The binder covers a mixed surface of a bacterial plasmid stabilization protein, made up of helices bearing hydrophobic and acidic side chains, neighbouring strands, and a basic loop. It is an antibody Fv, numbered sequentially along each chain rather than by an antibody convention. All structures and binding effects described here are predicted by computation, and none has been measured experimentally.

The target sequence is: MSRVIFSPQTDEDLLEIAFYIAQDNPKAADSLLERMERICALNAASPEIGRRRRDLGPELCSFPVDRYGIFYFPTKRGIEVARVLHGARDIPSFF

The starting Fv is: VH: EVQLVESGGGLVQPGGSLRLSCAASGFIFRFYDMNWVRQAPGKGLEWVGFIRSELAGDTTEYSTSVKGRFTISRDNSKNTLYLQMNSLRAEDTAVYYCARGNSDDKLDFWGQGTLVTVSS VL: DIQMTQSPSSLSASVGDRVTITCRASSSIDDVHWYQQKPGKAPKLLIYDTSRLFSGVPSRFSGSGSGTDYTLTISSLQPEDFATYYCQQSDSIPYTFGQGTKLEIK

Here is the predicted structure of the unmutated complex.
Amino acid sequence: MSRVIFSPQTDEDLLEIAFYIAQDNPKAADSLLERMERICALNAASPEIGRRRRDLGPELCSFPVDRYGIFYFPTKRGIEVARVLHGARDIPSFF
Amino acid sequence: EVQLVESGGGLVQPGGSLRLSCAASGFIFRFYDMNWVRQAPGKGLEWVGFIRSELAGDTTEYSTSVKGRFTISRDNSKNTLYLQMNSLRAEDTAVYYCARGNSDDKLDFWGQGTLVTVSS
Amino acid sequence: DIQMTQSPSSLSASVGDRVTITCRASSSIDDVHWYQQKPGKAPKLLIYDTSRLFSGVPSRFSGSGSGTDYTLTISSLQPEDFATYYCQQSDSIPYTFGQGTKLEIK
Repeated sequence: MSRVIFSPQTDEDLLEIAFYIAQDNPKAADSLLERMERICALNAASPEIGRRRRDLGPELCSFPVDRYGIFYFPTKRGIEVARVLHGARDIPSFF
Repeated sequence: EVQLVESGGGLVQPGGSLRLSCAASGFIFRFYDMNWVRQAPGKGLEWVGFIRSELAGDTTEYSTSVKGRFTISRDNSKNTLYLQMNSLRAEDTAVYYCARGNSDDKLDFWGQGTLVTVSS
Repeated sequence: DIQMTQSPSSLSASVGDRVTITCRASSSIDDVHWYQQKPGKAPKLLIYDTSRLFSGVPSRFSGSGSGTDYTLTISSLQPEDFATYYCQQSDSIPYTFGQGTKLEIK
């Protein structure tokens, strides 16, 4: 059975994203979080569907959700999510 | 920062009931499995049960020692985990911890616990 | 149910020593997790999935094993490592812990 592990940084990333969006639209924040959760589960089941990001680190993969990227490492049973970052941010500085 | 704060512990007579709460903050609560683990005074850790994440359907499982007497529930809108304990026995005396299950049940963050004493 | 048996139940060691704690499962499992508990405190996760170091845990802690036999190693014991250590399986319900290993530092 595939598994999704969230890093401590991902916990902070998701809260930051949820808070930012919920100030204007709480339902949109909840909808985005739900999609991110489902995308994580999908990538845990099939880690190869994400884009390899060798430019950011060995084994690192990404998958877009809306204007965000989910950055993760494949593991023997699924994925470990390292970060969730808005596409406009300076992505390499986080790795 | 991830924080888990248990409350609701106290002294209760055998056969009584008690409801524990665990307030969660610092993470998206509904994404995680949540566990109860207990520790009798001077003893080791005993898993009590869990409730799975929202995506996994909020399903519950229990240890044999508490099944049928204890009920785990969660309120994802309030970021709160509950343990309803019925038909309490002296052997249920323990510190009760809530613990976050990150993927299955590696219990990566724990609260400080709340003491339940079952004594006549 | 899968029973987890730790050995030793307790040990004393000096600062700088290499310490090994073992955990044996009653049937084959994929992984164990290791926890540290200091007196009066909640447990803390040290190692997950047998060998993966949890965030913020010093590199002197390491884990290994497979099947039924698993170990936690502290390569150079420090004064702050005085604690009780527990292994845990989550392969099957009910989840179970070892009985604990109390580590005392001279």

In the starting model, the first heavy-chain loop, CDR-H1, lies against target Phe6, Asp11, Leu14, Leu15 and Leu33, while CDR-H3 follows the target strand from Arg3 to Phe6. The light chain meets target Lys76, Arg77 and Glu80. Each variant is compared with the parent sequence, meaning the best design so far.

The first variant combines heavy-chain F31I and A56L and is predicted to bind far worse. Heavy-chain Phe31 normally rests among target Phe6, Leu14, Leu33 and Glu37, whereas Ala56, in CDR-H2, has no stable contact. The variant cannot be placed reliably on the target, and this pair alone does not show which replacement is responsible.

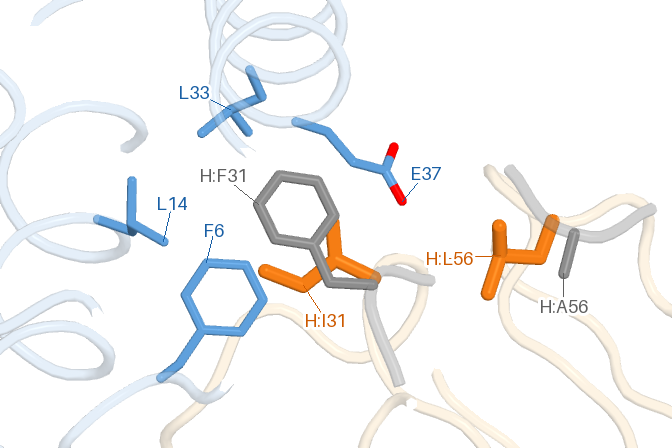
Heavy-chain F31I and A56L are overlaid on the parent pose near target Phe6, Leu14, Leu33 and Glu37, with old side chains gray, new ones orange and target residues blue. In every panel, a dashed line is a polar contact in that particular model; only those that persist from model to model count as bonds in the text.

With heavy-chain F31I alone, predicted affinity is again far lower. No dependable binding geometry emerges, so this replacement is sufficient for the loss. Isoleucine is hydrophobic, but its branched shape probably cannot reproduce the broad contact of a flat ring.

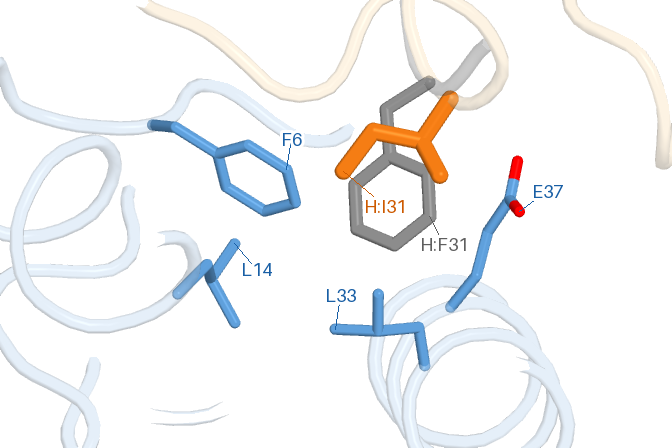
Heavy-chain F31I is shown with target Phe6, Leu14, Leu33 and Glu37.

Pairing heavy-chain F31I with light-chain D30N also gives a large predicted loss. Light-chain Asp30, in CDR-L1, only grazes target Arg77 beforehand, and the variant's placement is uncertain. Since F31I is so disruptive by itself, the effect of removing this charge cannot be read.

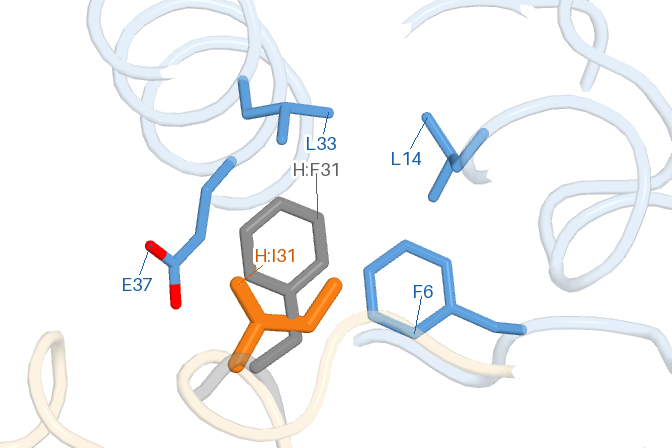
Heavy-chain F31I is overlaid on the parent pose beside target Phe6, Leu14, Leu33 and Glu37.

For heavy-chain F31L with light-chain D30G, the predicted effect is strongly negative. Once more the model finds no convincing arrangement. Leucine branches farther from the backbone than isoleucine but likewise lacks a ring, which is a plausible cause, although the glycine may contribute.

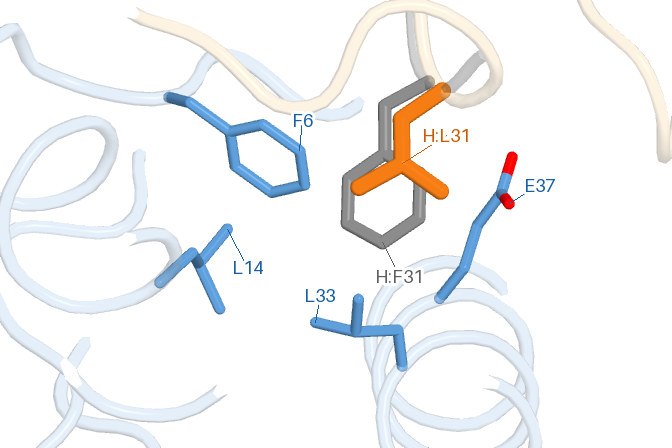
Heavy-chain F31L is shown among target Phe6, Leu14, Leu33 and Glu37.

Heavy-chain F31A is predicted to bind far worse. The complex is again poorly defined, and a methyl group presumably leaves empty most of the space that phenylalanine fills between the target's strand and helices.

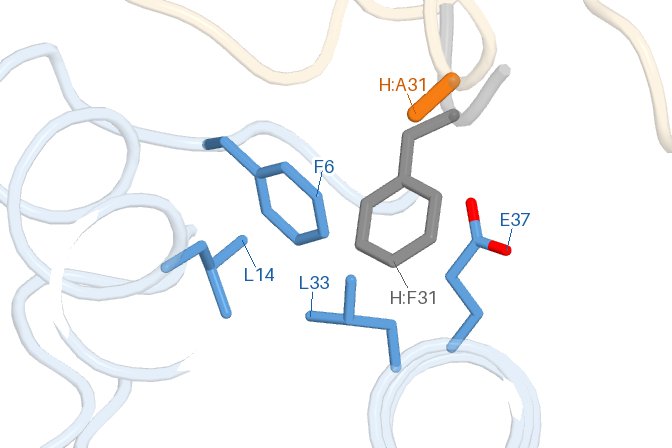
Heavy-chain F31A appears with target Phe6, Leu14, Leu33 and Glu37.

The light-chain framework replacement Y48V lowers predicted affinity. The tyrosine forms a hydrogen bond to target Glu80, whereas valine, shorter and without a hydroxyl, makes no lasting contact. A framework residue can thus be part of the binding surface.

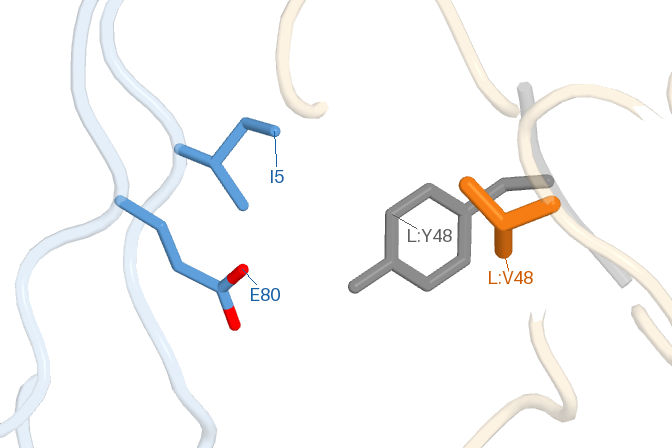
Light-chain Y48V is shown with target Ile5 and Glu80.

Heavy-chain K106H, in CDR-H3, brings a large predicted gain. The lysine holds a positive charge close to target Arg3, while the mostly neutral histidine packs against target Ile5. Elsewhere, heavy-chain Ser103 gains a hydrogen bond to the backbone of target Val4, and light-chain Asp30 and Asp49 form salt bridges with target Arg77. Relief of repulsion probably lets both chains settle more closely. This variant becomes the parent sequence.

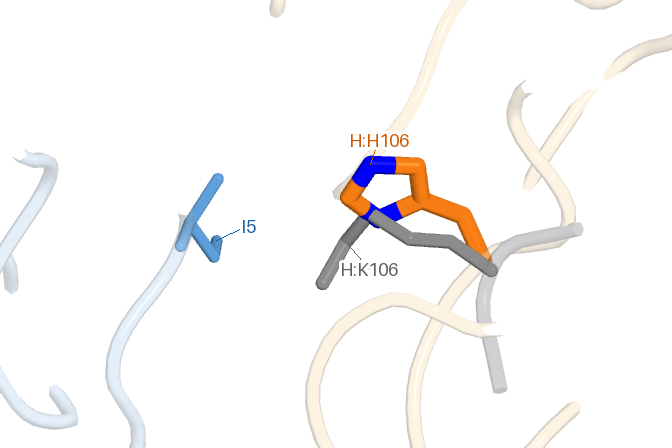
Heavy-chain K106H is shown beside target Ile5.

On this background, heavy-chain F27I is predicted to bind far worse. The CDR-H1 phenylalanine lies against target Asp11, but isoleucine only brushes Asp11 and Leu15. The ring's reach appears to matter, though the change in contacts does not fully explain so large a loss.

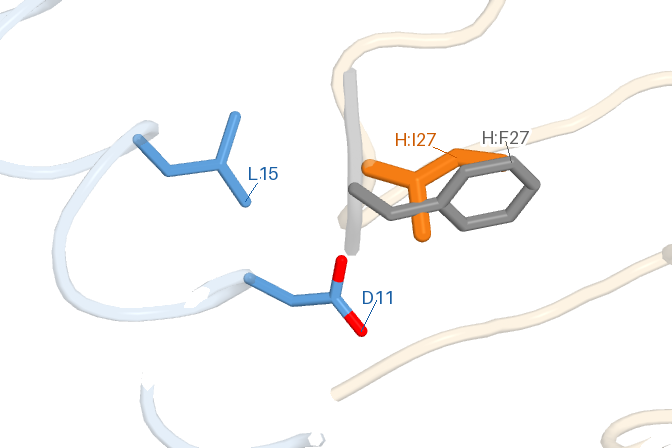
Heavy-chain F27I is shown with target Asp11 and Leu15.

The predicted effect of light-chain D31G is negative. This CDR-L1 aspartate forms salt bridges with target Lys76 and Arg77, and glycine keeps no steady contact, suggesting that the basic loop benefits from an acidic partner here.

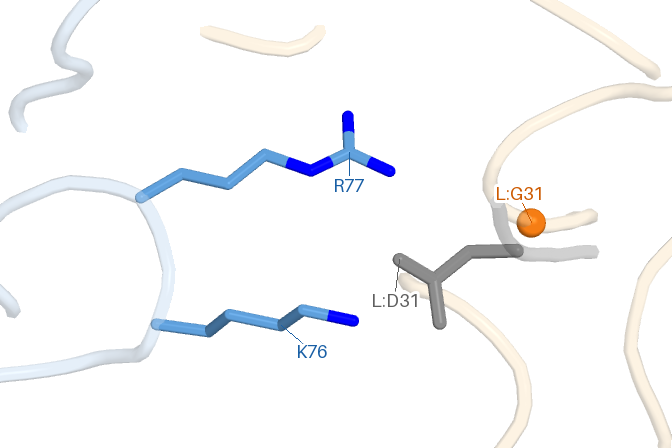
Light-chain D31G appears beside target Lys76 and Arg77.

Light-chain Y48A gives a predicted loss. The tyrosine's hydrogen bond to target Glu80 disappears, as does the salt bridge from light-chain Arg52 to the same glutamate. Like valine, alanine seems too small to reach the target from this position.

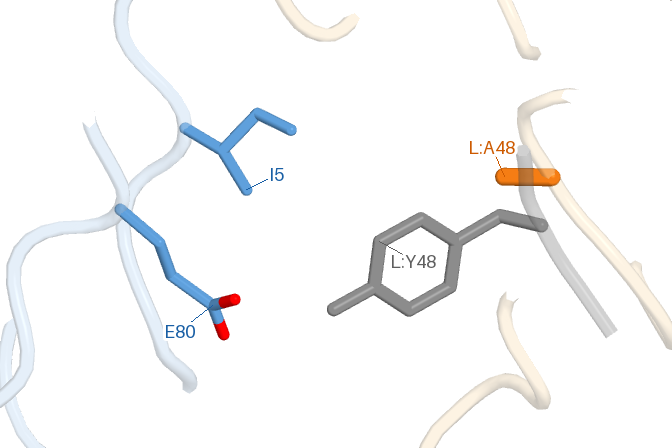
Light-chain Y48A is shown with target Ile5 and Glu80.

When heavy-chain G26L and F31Y are made together, predicted affinity is lower. The new leucine packs against target Leu15, where glycine only skims Asp11 and Leu15. The tyrosine retains the phenylalanine's contacts and adds a hydrogen bond to the backbone of target Leu33. These added contacts do not explain the result. Burying a hydroxyl or losing glycine's backbone freedom could carry a cost, but the two are not separated.

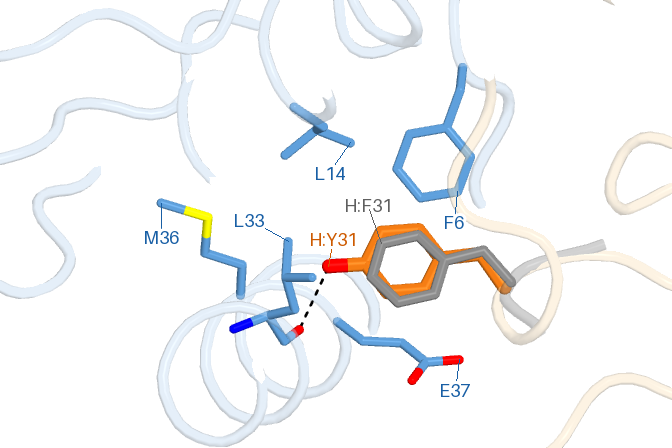
Heavy-chain F31Y is shown among target Phe6, Leu14, Leu33, Met36 and Glu37.

Heavy-chain I28D with L55V has a strongly negative predicted effect. In the parent sequence, heavy-chain Ile28 sits against target Leu14, Leu15 and Leu33, and Leu55, in CDR-H2, against target Glu37. The variant has no reliable placement. Putting a carboxylate among leucines is the likelier cause, although neither replacement is tested alone.

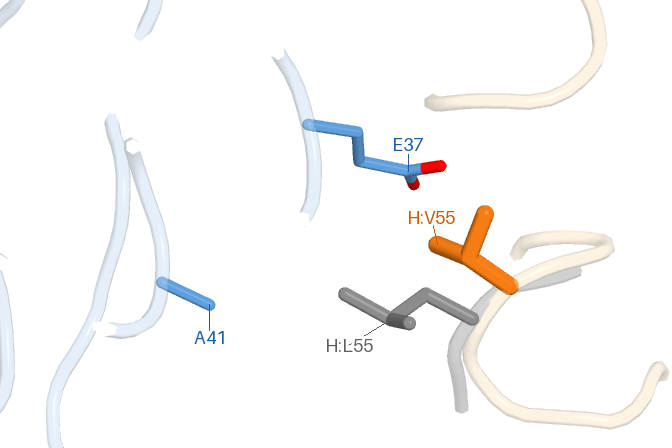
Heavy-chain L55V is overlaid on the parent pose near target Glu37 and Ala41.

The variant carrying heavy-chain L55A and D104S is predicted to bind better. Alanine keeps only a glancing contact with target Glu37, and neither residue at CDR-H3 position 104 engages the target steadily. Heavy-chain Ser103 also loses its hydrogen bond to target Val4. The contacts therefore leave the gain unexplained, though removing a negative charge might help the loop indirectly. Both replacements enter the parent sequence.

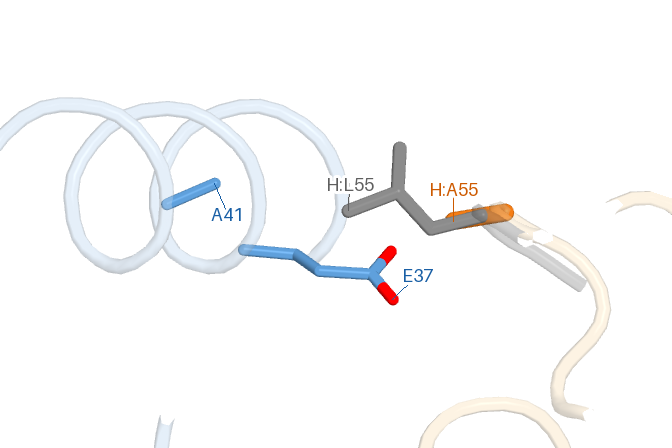
Heavy-chain L55A is shown with target Glu37 and Ala41.

Predicted affinity is higher with heavy-chain N102Q and D105G, both in CDR-H3. Glutamine preserves the asparagine's packing against target Ile5 and its hydrogen bond to the backbone of target Phe6. Glycine gives up the aspartate's packing and salt bridge with target Arg3, and light-chain Asp49 also loses a salt bridge to that arginine. In exchange, heavy-chain Ser103 regains its bond to the target Val4 backbone, and light-chain Tyr48 now rests against target Ile5. A better fit along the strand may outweigh the lost charge pairs, but neither replacement can be credited alone. Both are carried forward.

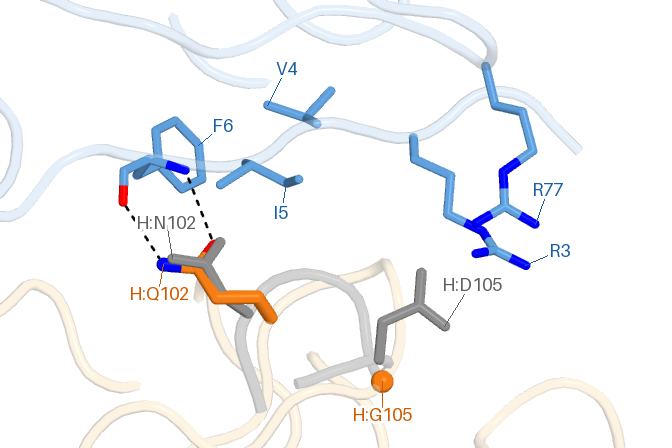
Heavy-chain N102Q and D105G are shown with target Arg3, Val4, Ile5, Phe6 and Arg77.

Combining heavy-chain R100N with light-chain Y48F produces a large predicted loss. The CDR-H3 arginine forms a salt bridge with target Asp11, whereas asparagine makes no stable contact. The phenylalanine loses the tyrosine's hydrogen bond to target Glu80, which it now scarcely reaches, along with the packing against target Ile5. Light-chain Asp30 gains packing against target Arg77, apparently too little to compensate. Either replacement, or both, could be responsible.

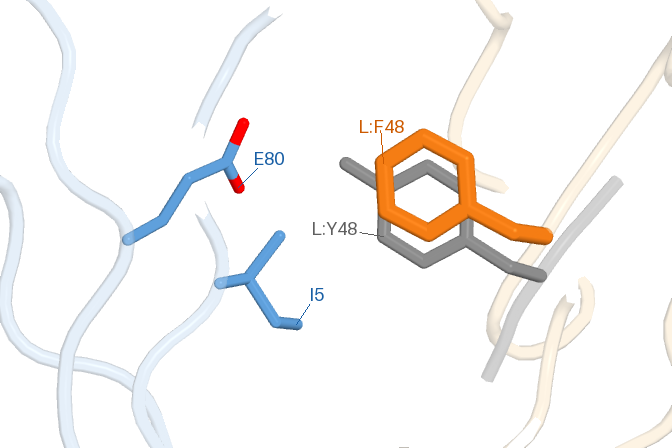
Light-chain Y48F appears with target Ile5 and Glu80.

Light-chain R52E, in CDR-L2, leaves predicted affinity about the same. The arginine's salt bridge to target Glu80 is lost, and the glutamate finds no steady partner. The pair may contribute little, as is common for salt bridges exposed to water. The parent sequence is retained.

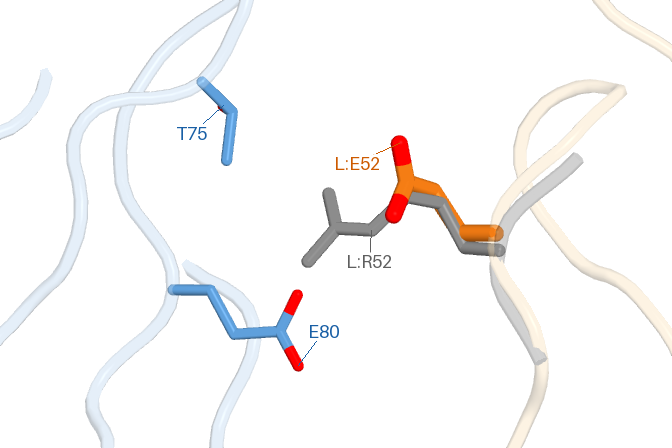
Light-chain R52E is shown with target Thr75 and Glu80.

The best design overall carries heavy-chain L55A, N102Q, D104S, D105G and K106H with an unchanged light chain. It is predicted to bind far better than the starting Fv, and its interface is modelled with confidence.

Its sequence is: VH: EVQLVESGGGLVQPGGSLRLSCAASGFIFRFYDMNWVRQAPGKGLEWVGFIRSEAAGDTTEYSTSVKGRFTISRDNSKNTLYLQMNSLRAEDTAVYYCARGQSSGHLDFWGQGTLVTVSS VL: DIQMTQSPSSLSASVGDRVTITCRASSSIDDVHWYQQKPGKAPKLLIYDTSRLFSGVPSRFSGSGSGTDYTLTISSLQPEDFATYYCQQSDSIPYTFGQGTKLEIK

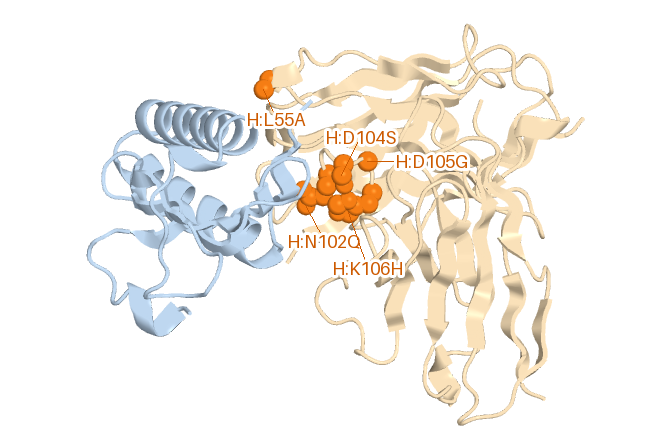
The whole final complex is shown with the target pale blue, the binder pale orange and the side chains that differ from the start as orange spheres.

Against the target's helices and Phe6, the predictions favor phenylalanine at heavy-chain positions 27 and 31 and, less certainly, a hydrophobic residue at position 28 and an arginine at position 100 facing target Asp11. Along the target strand, they favor heavy-chain His106 against target Ile5, with heavy-chain Gln102 and Ser103 hydrogen bonding to the backbone. Small residues at heavy-chain positions 55, 104 and 105 are supported only through paired replacements, as is Gln102. On the light chain, they favor Asp31 opposite target Lys76 and Arg77, and Tyr48 reaching target Glu80 and Ile5, while position 52 tolerates a charge reversal. They argue against aliphatic substitutes for the CDR-H1 phenylalanines, a positive charge beside target Arg3, small residues at light-chain position 48 and, probably, an acid among the target's leucines.